Sequence variants of a minibinder against a carboxymuconolactone decarboxylase family protein

The target was a bacterial carboxymuconolactone decarboxylase family protein.

Target sequence: MFDLQPEEKAALHAAMKPVAEIMEEIGWERRLCDLDETQVLTLIAVAVGGFQDAMHATARQDGPEVPF

Starting binder sequence: RSLMERALGRLSPNLRRALAEAVRNRYDEVGDPALSEEEVFRVVMEIFQEAADNLSGREARDLRRLMRYPEFQALLRFIISVLKNAAQ

Here is the predicted structure of the unmutated complex.
Amino acid sequence: MFDLQPEEKAALHAAMKPVAEIMEEIGWERRLCDLDETQVLTLIAVAVGGFQDAMHATARQDGPEVPF
Amino acid sequence: RSLMERALGRLSPNLRRALAEAVRNRYDEVGDPALSEEEVFRVVMEIFQEAADNLSGREARDLRRLMRYPEFQALLRFIISVLKNAAQ
């Protein structure tokens, strides 16, 4: 975890920062069962967006289909 | 505004709507504290699959393709693990 793997883990590393930022806004004391629907949707969006950003950072540009 | 608004704004309107409906349909399962990490992951993957079923054309194909990336699945499992460990 503290030692990044090669490119196959780049997407995970890139998404960790936005995940932590969202958790800071929600509150680290919140349990999964305590999140409302909007908070759950937001975490899903962070996962999608973080992966998209990692693909941009590693693939130069255009690669794949942006999921949307 | 908030980071949450920015994150949601990165999704297309159709994807956001389809995901929001799927989350609403499975919200009780996602938040069930009796589920294991693996069971929560399965519910989350079902949310994506349901959203893809409610999309059409290229958006549906792109979402289904995203779901198959091992790196994306690993990201989902990591987020789930953080939320389960932070709460427990």

All structures and binding outcomes described here were computed, and none was measured.

Step 1 combined M4→H and I79→M. Binder M4, in helix 1, lay against target E25 and T42, and I79, in helix 5, against target V19. The variant scored level with the parent (the best design so far), which was kept. H4 hydrogen-bonded to E25 and M79 also reached target L43 and A47, without net predicted benefit.

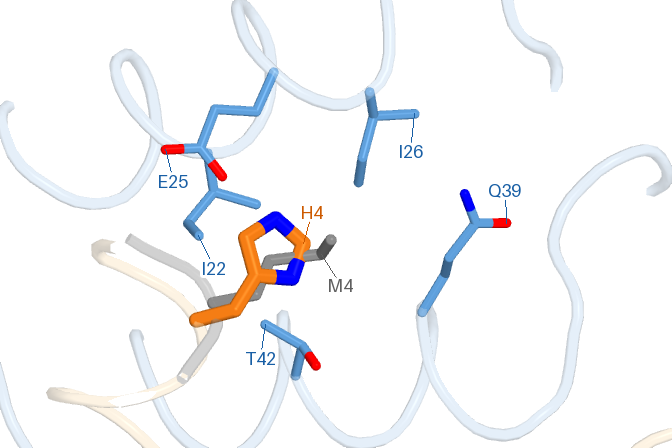
M4→H near target E25 and T42, with the old side chain gray, the new one orange and target residues blue. Here and below, any dashes link polar atoms that lie close in one sampled model; the discussion ignores those that don't recur across predictions.

Step 2 made V23→F in helix 2, where the valine touched target E37 and V40. The change was predicted to weaken binding. No reliable pose emerged, though a phenyl ring may have been too bulky for this site.

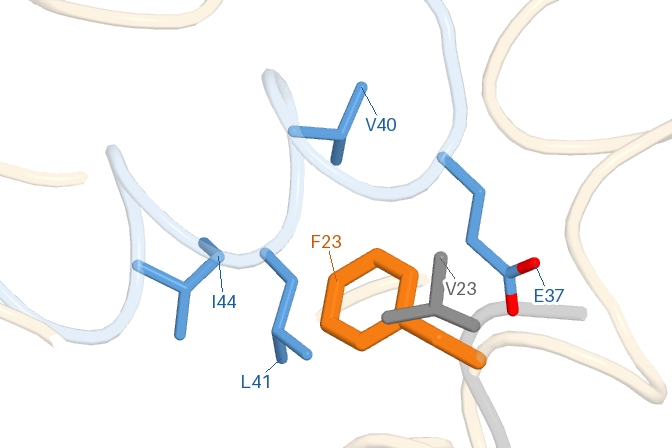
V23→F beside target E37, V40, L41 and I44.

Step 3 made G31→I in helix 2, where the glycine only grazed target L32 and C33. The variant came out ahead in the prediction and became the parent. I31 rested on C33, as did binder P33, while binder A7 and V30 gained contacts with target V46 and V40, respectively. A modest nonpolar side chain probably helped seat this edge of the interface.

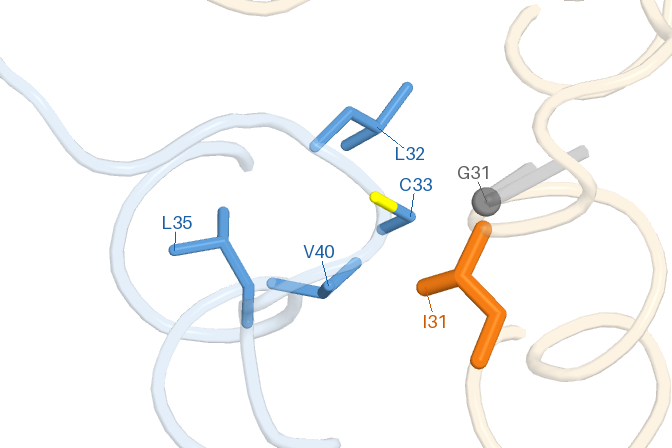
G31→I beside target L32 and C33.

Step 4 paired L11→K with Y27→R. Binder loop residue L11 covered target A45 and V48, while Y27, in helix 2, hydrogen-bonded to the target L35 backbone and lay along L35, D36, E37 and V40. The pair scored below the parent and could not be placed with confidence. Either new charge might have disrupted packing.

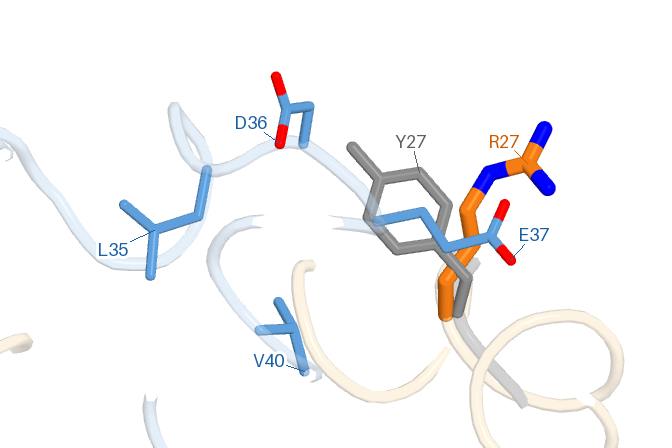
Y27→R beside target L35, D36, E37 and V40.

Step 5 combined L11→R, over target A45 and V48, with F72→Y in helix 5, where the phenylalanine met target A47, V48 and F51. The variant was expected to be a weaker binder. R11 moved to target G49 and formed a salt bridge with D53, but binder R10 lost its own bridge to D53, and Y72 lost F51. One salt bridge apparently just replaced another while nonpolar packing suffered.

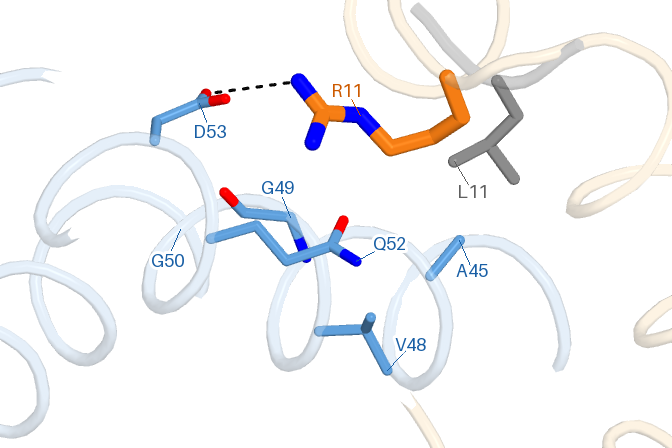
L11→R beside target A45, V48, G49 and D53.

Step 6 introduced L11→M and R24→E. The leucine touched target A45 and V48, and the arginine, in helix 2, formed a salt bridge with target E37. Predicted binding was essentially unchanged, and the parent stayed. M11 retained only A45, and E24 still touched E37 without the bridge.

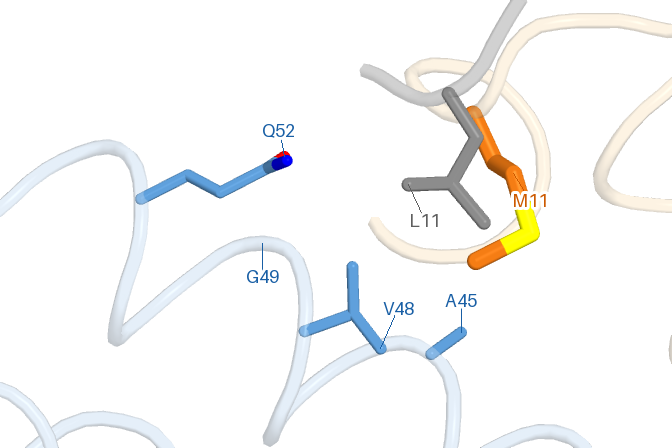
L11→M beside target A45, V48, G49 and Q52.

Step 7 made L11→M alone, at the same site over target A45 and V48. It scored alongside the parent and was not kept. Methionine again held A45 but not V48, seemingly an adequate nonpolar substitute. Comparison with step 6 suggested that the salt bridge from binder R24 contributed little.

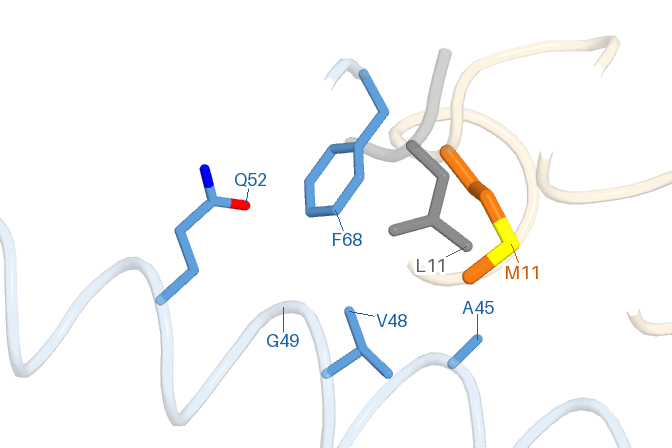
L11→M beside target A45, V48 and F68.

Step 8 combined V23→P and L83→A. Binder V23 now touched target V40 and L41, while L83, in helix 5, nestled among target M23, L32 and L35 and shared a backbone hydrogen bond with L32. The variant came out far behind in the prediction, with no dependable pose. Proline may have distorted helix 2, and alanine may have left a hydrophobic gap.

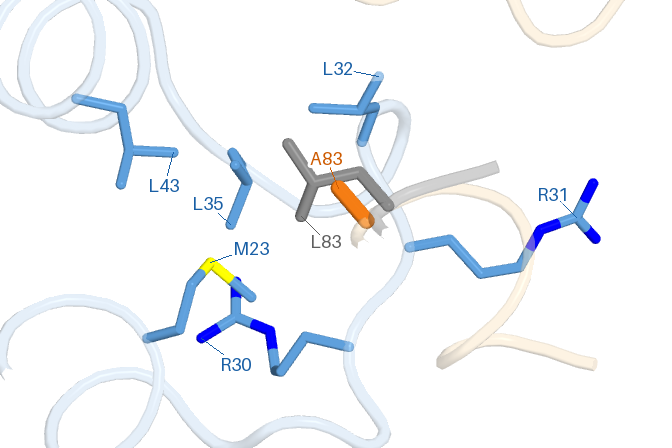
L83→A beside target M23, L32 and L35.

Step 9 made L75→K and I79→V in helix 5. The leucine contacted target L12, M16 and A47, and the isoleucine target V19. Together the changes were predicted to weaken binding. K75 lost A47, while V79 kept V19 and added M16. A charge among nonpolar residues was a plausible cause, despite a new salt bridge between binder R65 and target E8.

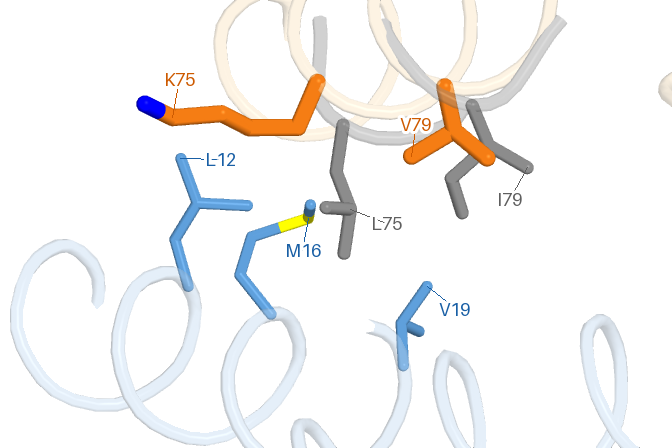
L75→K and I79→V near target L12, M16 and V19, with the old binder overlaid on the new pose.

Step 10 made I31→W, replacing the isoleucine that rested on target C33. The variant scored below the parent. W31 spanned target L32, C33 and V40, but binder A20 and V23 lost target L41, and binder Y27 lost target V40. The large ring probably displaced helix 2.

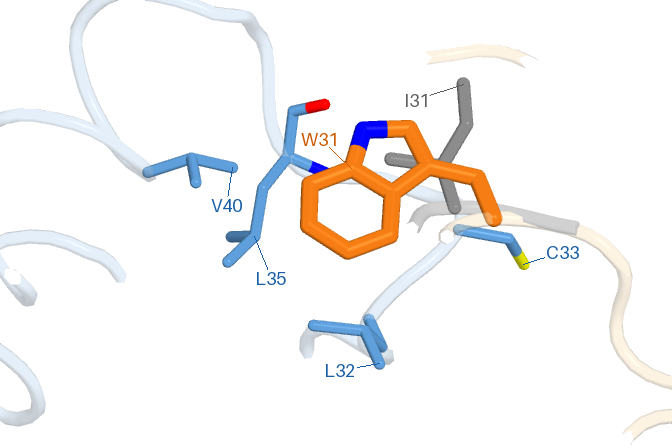
I31→W beside target L32, C33 and V40.

Step 11 paired L66→M in helix 4 with F78→W in helix 5. The leucine touched target V48, F51 and F68, and the phenylalanine target M16. The variant scored far above the parent and replaced it. M66 kept V48 and F51, while W78 extended from M16 to target V19 and W28. Binder A74 and A86 also gained target L12 and E29, respectively. Broader hydrophobic coverage by the indole was a plausible explanation, although neither change was tested alone.

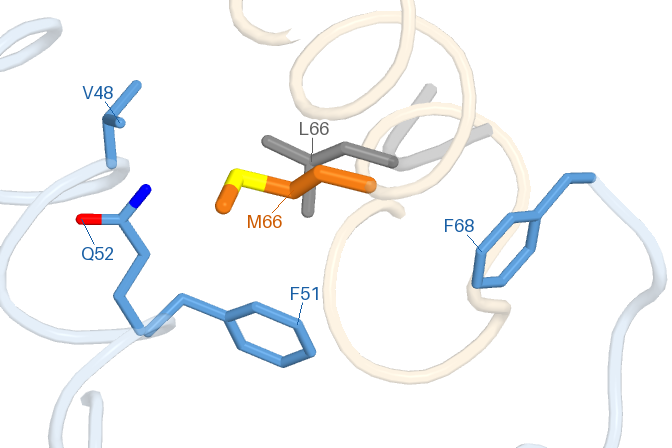
L66→M beside target V48, F51, Q52 and F68.

Step 12 combined I31→A and E71→G. In this parent, binder I31 only brushed target L32, C33, L35 and V40, while E71, in helix 5, touched target F51 and the like-charged E8. The prediction was about even, and neither change was retained. A31 remained in marginal contact, and the G71 backbone hydrogen-bonded to E8. Relief of repulsion may have offset lost packing.

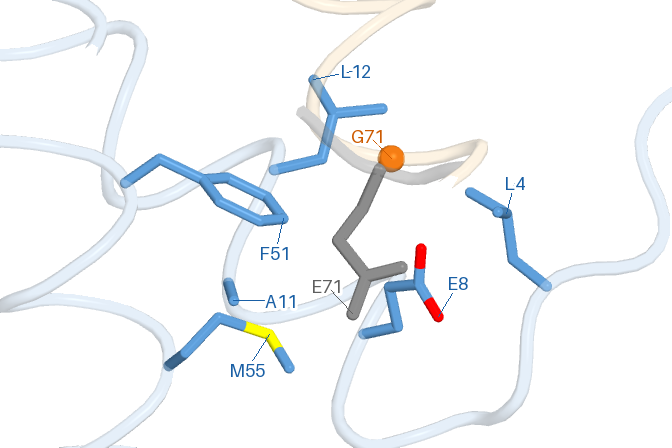
E71→G beside target E8, F51 and M55.

Step 13 made F72→Y alone, where the ring sat against target A47, V48 and F51. The variant was expected to be a weaker binder. Y72 lost V48, suggesting that a hydroxyl fitted this nonpolar patch poorly and might also have contributed to the result of step 5.

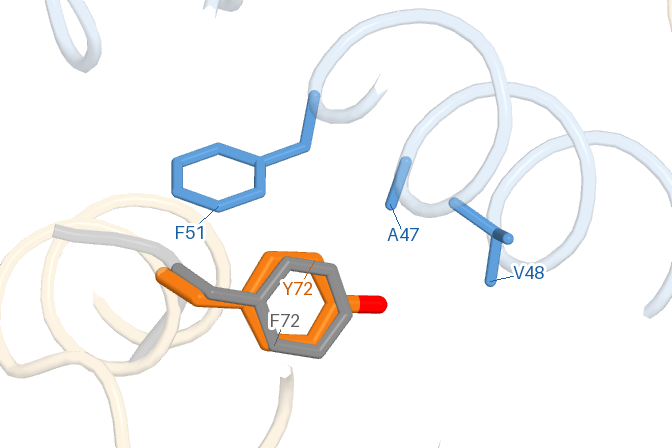
F72→Y beside target A47, V48 and F51.

Step 14 introduced V23→R and P70→F. The valine lay on target V40 and L41, and the proline, in helix 5, skimmed target L4 and E8. The pair was predicted to weaken binding greatly, and its placement was uncertain. A long, charged residue at position 23 probably suited its nonpolar neighbors poorly, though F70 could have shared responsibility.

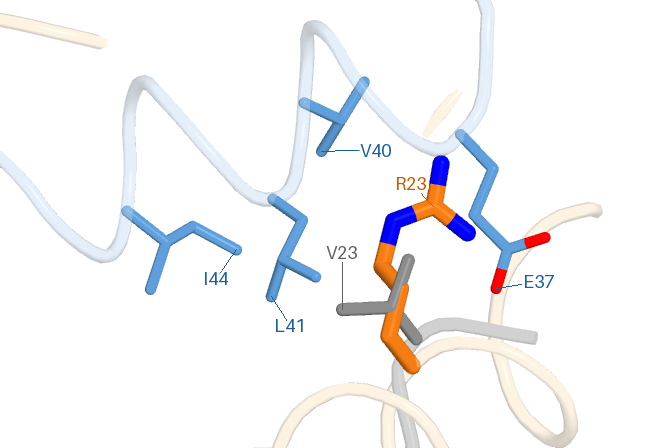
V23→R beside target E37, V40, L41 and I44.

Step 15 combined R65→S and Y69→R. Binder R65, in helix 4, had no lasting target contact, while loop residue Y69 touched target F51 and M55. The variant scored about the same as the parent, which was retained. S65 found no steady partner, and R69 kept both contacts, perhaps through its aliphatic stem.

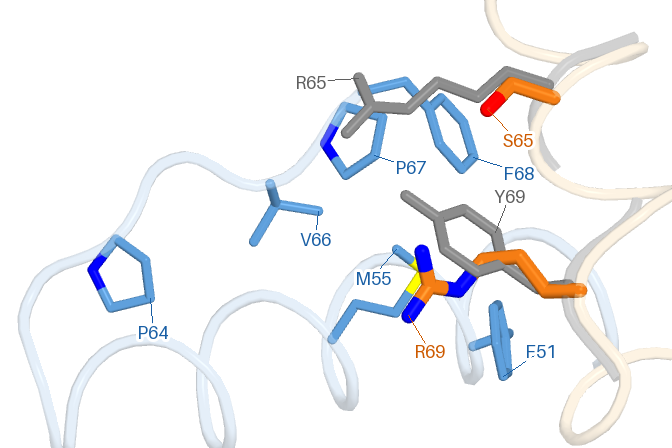
Y69→R and R65→S near target F51, M55, P67 and F68.

Step 16 paired V23→I with L83→Q. The valine contacted target V40 and L41, and the leucine target M23, L32 and L35. The variant came out behind in the prediction. I23 added target I44, while Q83 kept its backbone bond to L32 and reached target L43 but lost M23 and L35. Binder Y27 also lost target V40. A polar amide in the hydrophobic cluster, extra bulk at position 23, or both could have been responsible.

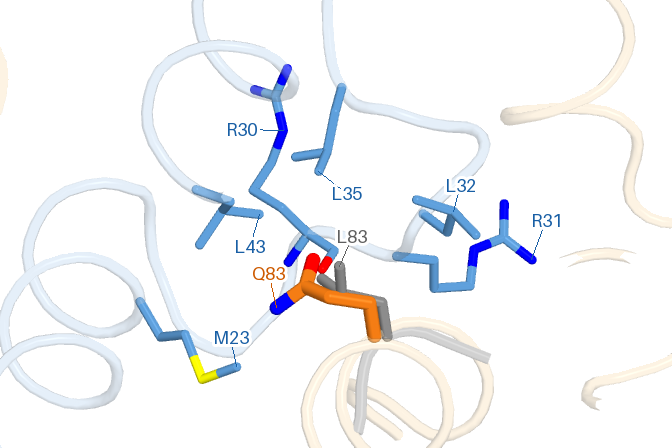
L83→Q beside target M23, L32, L35 and L43.

Step 17 combined R1→S and Y69→F. The N-terminal arginine had no stable target partner, and the tyrosine touched target F51 and M55. The pair was predicted to strengthen binding and was carried forward. S1 hydrogen-bonded to target E25 in place of the binder L3 backbone, and F69 added target P67 and F68. Removing the hydroxyl may have let the target's tail settle against the ring, but the two changes were not separated.

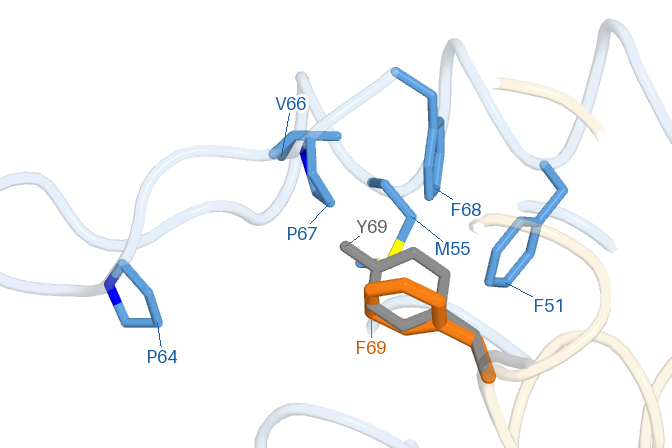
Y69→F beside target F51, M55, P67 and F68.

The best design carried R1→S, G31→I, L66→M, Y69→F and F78→W. It scored far above the starting binder, with a confidently predicted interface.

Final binder sequence: SSLMERALGRLSPNLRRALAEAVRNRYDEVIDPALSEEEVFRVVMEIFQEAADNLSGREARDLRRMMRFPEFQALLRWIISVLKNAAQ

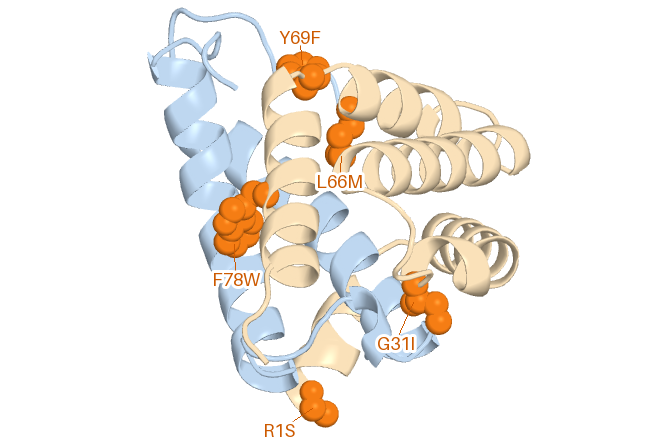
The final complex, with the target pale blue, the binder pale orange and side chains differing from the start as orange spheres.

Overall, the predictions favored a broad hydrophobic face with side chains sized to each site. In binder helix 5, this meant phenylalanine at 72 against target A47, V48 and F51, leucine at 75 against L12 and M16, tryptophan at 78 across M16, V19 and W28, and leucine at 83 among M23, L32 and L35. Binder M66 and F69 covered target F51 and the tail, although they, like W78 and S1, were adopted only in pairs. In helix 2, the favored residues were a compact valine at 23, a hydrogen-bonding tyrosine at 27 and a modest nonpolar residue at 31. Position 11 accepted leucine or methionine.

The predictions disfavored a large ring at 23 or 31 and a hydroxyl at 72. Paired changes also argued, less directly, against positive charge at 11, 23, 27 or 75, proline at 23, and a small or polar residue at 83.